Engineer: What is the target?

Analyst: BetI, an HTH-type transcriptional regulator from Nocardiaceae. The site is mostly helical, with hydrophobic residues such as F73 and W100 and acidic ones such as D18, E19 and D82.

Engineer: The target sequence is: MTTMPAASTPKWNRLEPDERRTQILAAAVRLFGDKPYAEVSMADVAAAAGVARGLIHHYIGSKRDLYLECVRFLVTVPPIEDVHLPTGSVEERARGSVHWLVGVIEAHGTAWVSVASGSGVDQQVAQILDEADDLAAERVLDATAFETHRGDRRIARSAVRAFGGMVKAAGREWLVRGTLTRDQVETLLTDVLVTVLSTARSLDNAPER

The starting binder is: MRRFTRRERFFLFLLTMYLYRRYKKRNGGKPIDESSEERLLKALRKLVKQYFKDNDDEEERERFVQELADFLLRRARR

Computed backbone of the complex, before any changes:
């Protein structure tokens, strides 16, 4: 009786696993955005996704695993190679990068702000945020065609990560406090990013002590 | 004719990118093939319908699905 589970499971699930996972993710992002973690059940997710309760664990694992995947989806900017960004001057590339980022934030709304501004109490969430911030900084440097004389972008990455802190604060002013409009946030962040990149280049070229 | 909001469109775009990246990962990083294209369209129709379950404009939903698919296919040919 050992042959039946192996023969029936891999083939059928291989045809649909990514689609099912994406269905479940879309439903879960909404539920975790509307309710505290403890109040969301896997039965709620299954009902919202339109999938059988017993299948969720097959595609996702635990409620915790699903939550962490939602966090990752919310805070991870898609790679530049998947999106055609503007070319041109540093200013034009910075504007395109900020426009893309603000669009991603808008799509997620206050759910993004909640996760992005999260405390360090949850170590797994903190690690996901840290990795997402590194990736976002690298994507910005790529999109703006940042060049270092030394071939090492660590200073620039750290400077753009610091800019990322401003992005999170500006998102709160826009989506939570309502003190800035989307257009004001785009202008503010674009102008600051241009300055951050210029300063990062100066820091990279600075003599050693 | 009913339109999806900008926020709704971009969220669905982000979900589409998520699904596409998973297909691409399964295909060793290469562009998706024709059979995966049909699966992508089927999945997009389900996602759009699930996300807009209180929207009864089937023509708008299908038009948007085609926009998403055309975007991904144009990118894949490059």
């Amino acid at each position: 009786m050992t042959t039946m589970p192996a023969a029936s499971t891999p083939k059928w699930n291989r045809l649909e696993p990514d689609e099912r996972r994406t269905q479940i993710l879309a439903a879960a992002v909404r539920l975790f955005g509307d309710k505290p973690y403890a109040e969301v059940s896997m039965a709620d997710v299954a009902a919202a996704a339109g999938v059988a309760r017993g299948l969720i664990h097959h595609y996702i694992g635990s409620k915790r695993d699903l939550y962490l995947e939602c966090v990752r989806f919310l805070v991870t900017v898609p790679p530049i190679e998947d999106v055609h960004l503007p070319t041109g001057s540093v200013e034009e590339r910075a504007r395109g990068s900020v426009h893309w980022l603000v669009g991603v934030i808008e799509a997620h709304g206050t759910a993004w702000v909640s996760v992005a501004s999260g405390s360090g109490v949850d170590q797994q969430v903190a690690q996901i945020l840290d990795e997402a911030d590194d990736l976002a900084a690298e994507r910005v440097l790529d999109a703006t065609a940042f060049e270092t004389h030394r071939g090492d972008r660590r200073i620039a990455r750290s400077a753009v990560r610091a800019f990322g802190g401003m992005v999170k604060a500006a998102g709160r002013e826009w989506l939570v406090r309502g003190t800035l409009t989307r257009d004001q946030v785009e202008t503010l962040l674009t102008d600051v990013l241009v300055t951050v990149l210029s300063t990062a280049r100066s820091l990279d070229n600075a003599p050693e002590r | 004719m009913r339109r999806f909001t900008r926020r709704e469109r971009f969220f669905l775009f982000l979900l589409t990118m998520y699904l596409y990246r998973r297909y691409k990962k399964r295909n060793g990083g290469k562009p998706i093939d024709e059979s995966s294209e049909e699966r992508l369209l089927k999945a997009l129709r389900k996602l759009v319908k699930q996300y807009f379950k209180d929207n009864d404009d089937e023509e708008e939903r299908e038009r948007f699905v085609q926009e998403l698919a055309d975007f991904l296919l144009r990118r894949a040919r490059r």

Analyst: Every structure and outcome here is computed, not measured.

Engineer: The first step is R6D+R21A, in the binder's first helix.

Analyst: It is predicted to be harmless, but no gain. The binder loses salt bridges from R6 to target E106 and from R21 to target D82, so these seem dispensable.

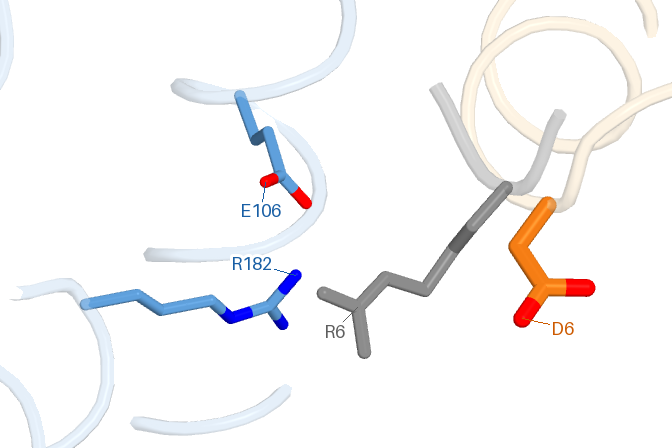
R6D near target E106 and R182, with the old side chain gray, the new one orange and target residues blue. These views use one predicted model apiece and draw its polar contacts as dashes; the discussion ignores those that don't recur across predictions.

Engineer: And R7A+R75E?

Analyst: It underperforms badly in silico, with no reliable placement. Binder R7 hydrogen-bonds to the backbone of target E106 and A107, and R75 pairs with target D82. Glutamate might repel that acid, but either mutation could be responsible.

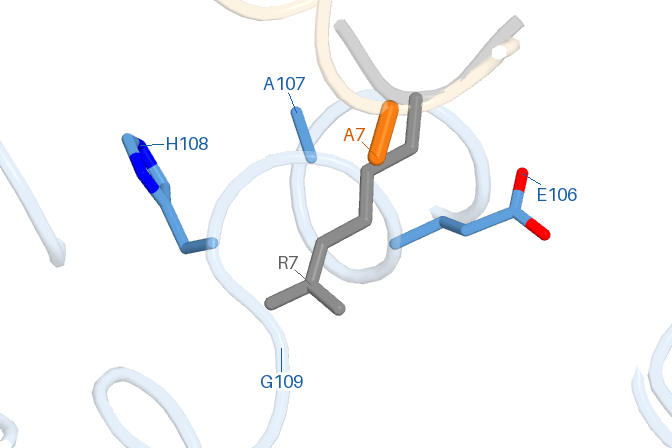
R7A, overlaid on the earlier pose, near target E106 and A107.

Engineer: What about F11Y+L19H?

Analyst: The predicted effect is strongly negative, and the binding mode is uncertain. Binder F11 lies against target V29, F73 and H108, and L19 against target D18, E19 and T22. Both mutations add polarity where the binder packs.

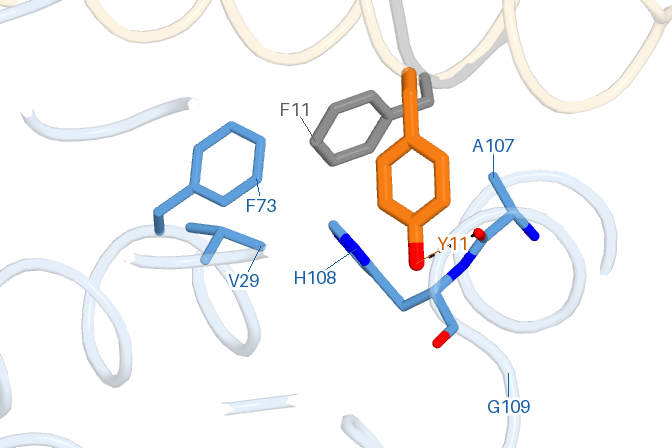
F11Y with target V29, F73 and H108.

Engineer: Next, R6W+Y18T+R26H.

Analyst: It is predicted to be very harmful, and no dependable complex emerges. Binder Y18 covers target T22, L25 and F73 and hydrogen-bonds to E69, a span threonine probably cannot match. The salt bridges of binder R6 and R26 are also given up, so the cause stays open.

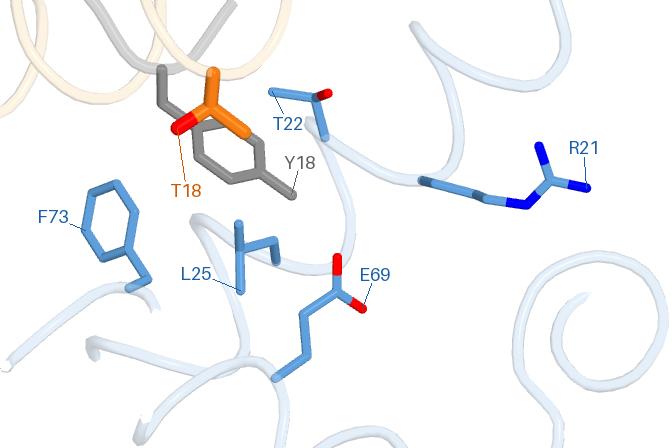
Y18T with target T22, L25, E69 and F73.

Engineer: How does L19K+R21W fare?

Analyst: It falls far short in silico, again without trustworthy docking. Lysine adds charge where binder L19 packs, and bulky tryptophan cannot keep binder R21's salt bridge to target D82.

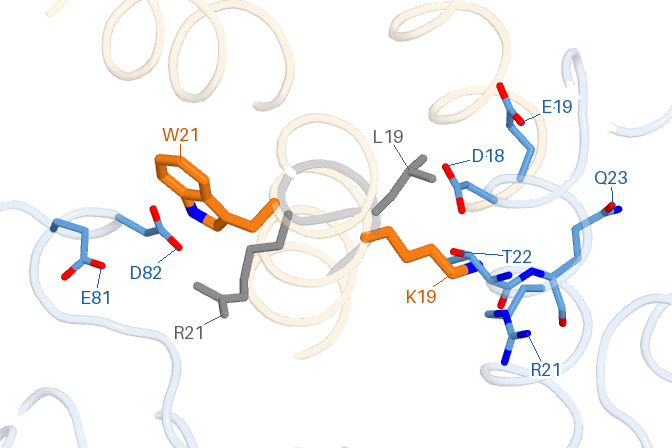
L19K+R21W, overlaid on the earlier pose, near target E19, T22 and D82.

Engineer: And R6K+Q50I?

Analyst: The predicted effect is neutral, so the start remains the running best. Binder K6 drops the bridge to target E106, while I50, in the second helix, rests on target Q23, which glutamine only grazes.

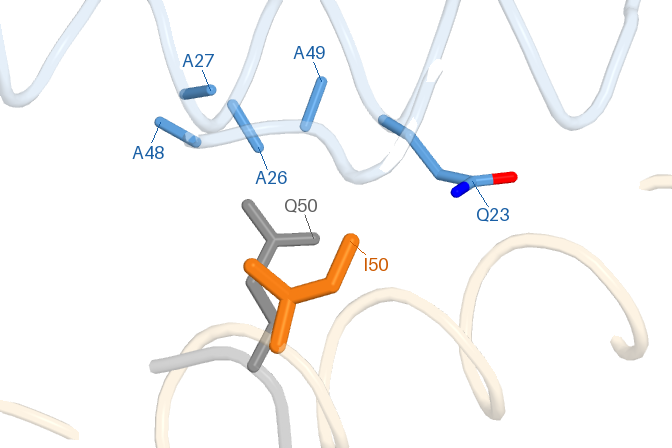
Q50I with target Q23, A48 and A49.

Engineer: What does M17R+R39E do?

Analyst: The modelled interaction gets stronger, making this the running best. Methionine only packs against target D82, whereas binder R17 forms a salt bridge with it and touches target P78, despite nearby target R139. Binder E39 gives up a bridge to target E19. The new charge pair plausibly helps, though the mutations arrive together.

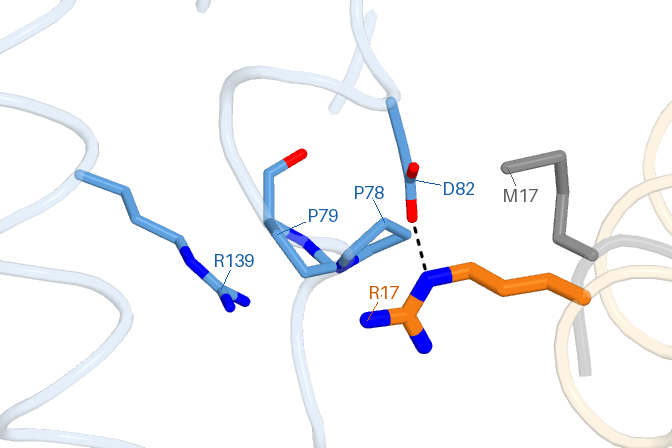
M17R with target P78, D82 and R139.

Engineer: Then R17M+K53P?

Analyst: It underperforms in silico. Binder M17 touches target P78 and D82 but has no charge to pair. Position 53 makes no lasting contact either way, which points toward the arginine, although proline could disturb its loop.

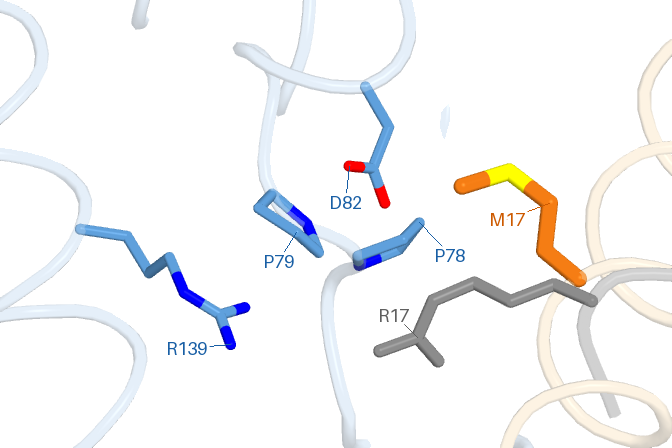
R17M with target P78, P79 and D82.

Engineer: What about L19S+R75I?

Analyst: The modelled interaction gets much weaker. Binder S19 hydrogen-bonds to target T22 but loses leucine's contact with target D18. Binder I75 still touches target D82, without the salt bridge. Either loss could matter.

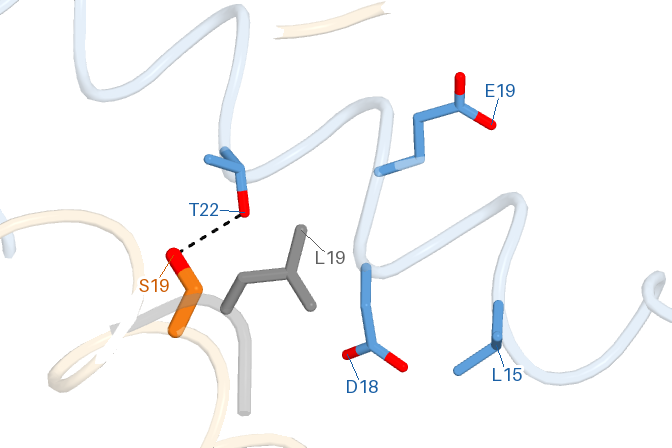
L19S with target D18, E19 and T22.

Engineer: And R17S+R26K?

Analyst: The predicted effect is negative. Binder S17 offers target D82 only a hydrogen bond. Binder K26 keeps the bridge to target D18 but loses arginine's contacts with target P17 and the R14 backbone. Arginine's reach and multiple donors may count at both positions.

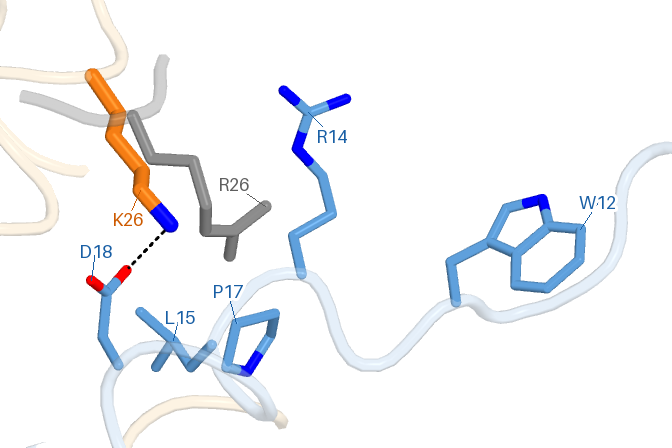
R26K with target R14, P17 and D18.

Engineer: Next, L19I+K42E.

Analyst: It is predicted to be very harmful, and the contacts don't explain why. Binder I19 still meets target D18 and T22 and adds E19, while position 42 stays uninvolved. Isoleucine's branching may suit the helix less well, or the added acid may be unwelcome near an acidic patch.

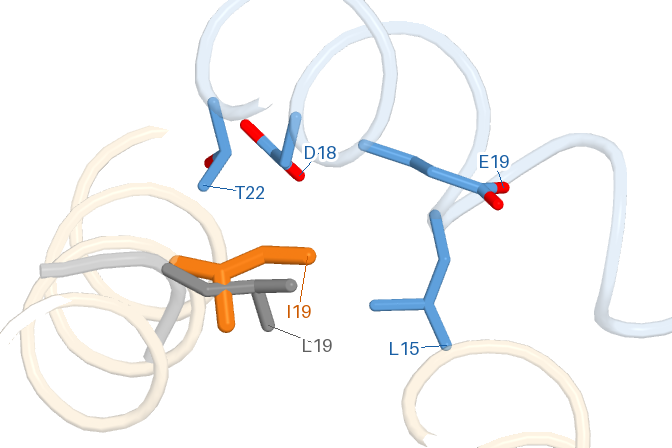
L19I with target D18, E19 and T22.

Engineer: How about R22N+K46R+Q50F?

Analyst: It outperforms in silico and becomes the running best. Binder N22 removes a positive charge from beside target R21, at the cost of a bridge to target E69. Binder R46 keeps the bridge to target E19, and F50 trades hydrogen bonds to target Q23 and A49 for packing against A49. Less repulsion and more nonpolar contact may both contribute.

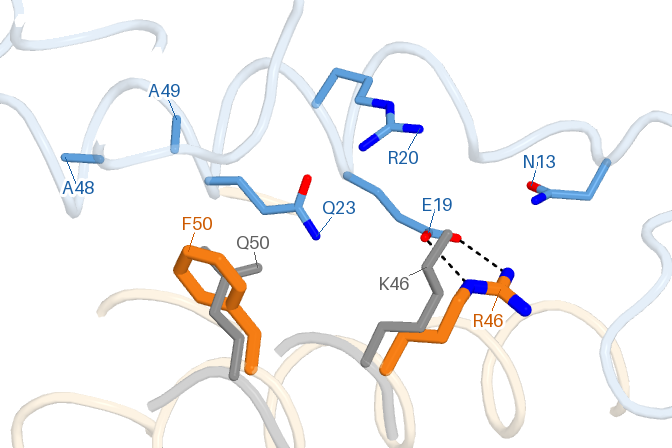
Q50F+K46R with target E19, Q23 and A49.

Engineer: And S36L+Y51V?

Analyst: The predicted effect is positive, and both mutations carry forward. In a binder loop, L36 replaces serine's hydrogen bond to target R14 with packing, perhaps along arginine's hydrocarbon stem. Binder V51 just brushes target A26, where tyrosine makes no steady contact. Neither is tested alone.

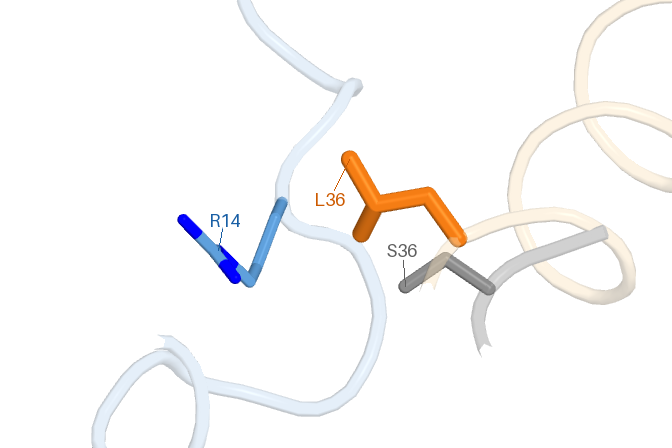
S36L with target R14.

Engineer: What about R17V+L19K?

Analyst: It underperforms by a wide margin in silico. Binder V17 hardly reaches target P78 and D82, losing the salt bridge. Binder K19 shifts from target D18 and E19 to T22, forming no bridge with either acid.

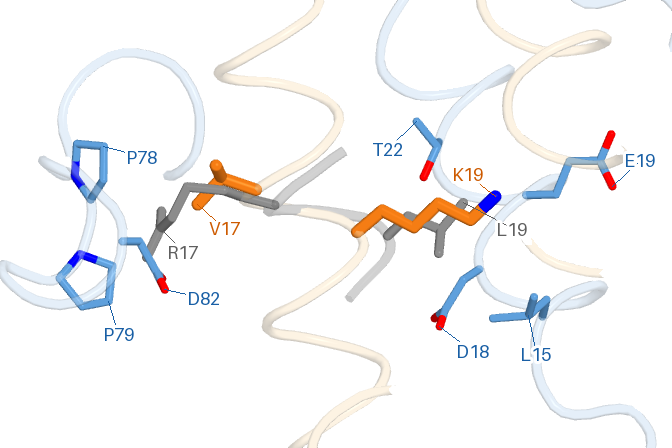
L19K+R17V with target D18, E19, T22, P78 and D82.

Engineer: Then R7A+F11Y?

Analyst: The modelled interaction is about unchanged. Binder A7 loses the backbone hydrogen bond to target E106 but still touches it. Binder Y11 keeps target F73 and H108 and adds A107. This casts suspicion on their earlier partners, R75E and L19H, though the background now differs.

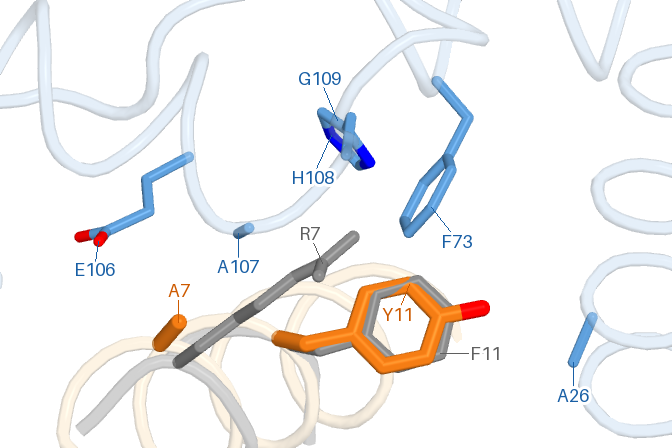
F11Y+R7A with target F73, E106, A107 and H108.

Engineer: And R7Y+R26S?

Analyst: It is predicted to be harmful. Binder Y7 retains only target A107, and S26 loses its hold on target R14, P17 and D18. Since alanine is tolerated at 7, position 26 is the likelier cause, though tyrosine's bulk could contribute.

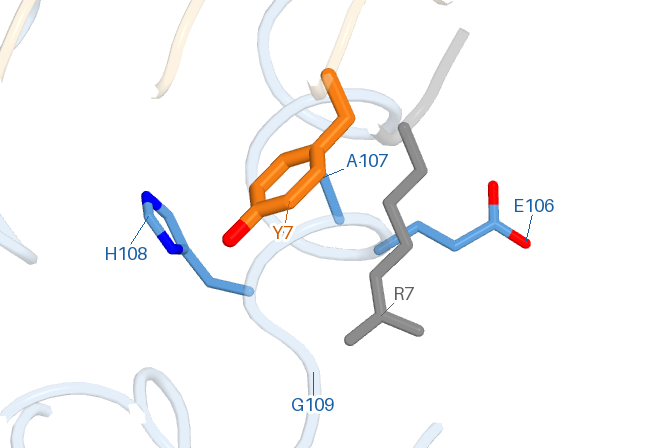
R7Y with target E106 and A107.

Engineer: What about F11Y+E39G?

Analyst: It ties in silico, so the running best stands. Binder Y11 again adds target A107. Glycine gives up binder E39's packing on target R14 and L15 and its hydrogen bond to the R14 backbone, so these seem optional, unless tyrosine compensates.

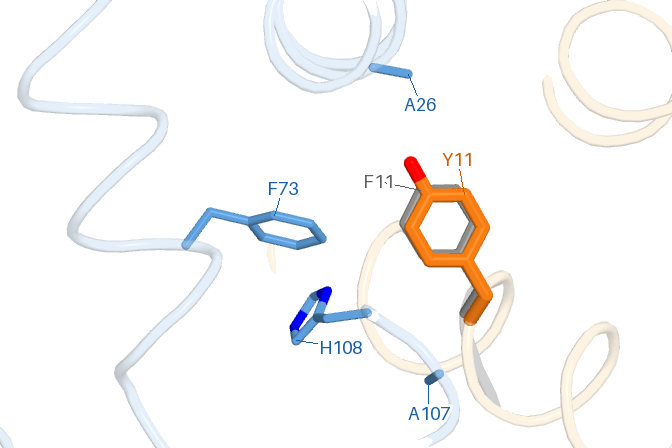
F11Y with target F73, A107 and H108.

Engineer: Which design is best overall?

Analyst: The one carrying M17R+R22N+S36L+R39E+K46R+Q50F+Y51V, which far outperforms the start in silico and has a confidently predicted interface: MRRFTRRERFFLFLLTRYLYRNYKKRNGGKPIDESLEEELLKALRRLVKFVFKDNDDEEERERFVQELADFLLRRARR

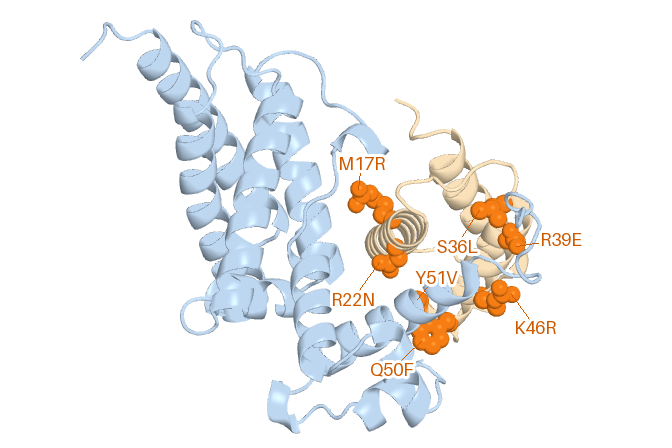
The final complex, with the target pale blue, the binder pale orange and the side chains that differ from the start as orange spheres.

Engineer: So what does this target want from a binder?

Analyst: The predictions favor a helix with a hydrophobic face: binder F10, F13, L14 and L15 against the patch around target F73 and W100, phenylalanine or tyrosine at 11, and Y18 reaching target E69. Several of these are never varied, so their case rests on contacts. Arginines flank that face, binder R17 pairing with target D82 and R26 with target D18. Further contacts come from binder L36 on target R14, R46 on target E19 and F50 on target A49, with a neutral residue at 22 near target R21.

The predictions argue against replacing binder L19, even with isoleucine, or giving up R17 or R26, although each such change comes paired with another. Shrinking Y18 and replacing R75 also look risky, while binder positions 6, 7 and 39 appear more forgiving.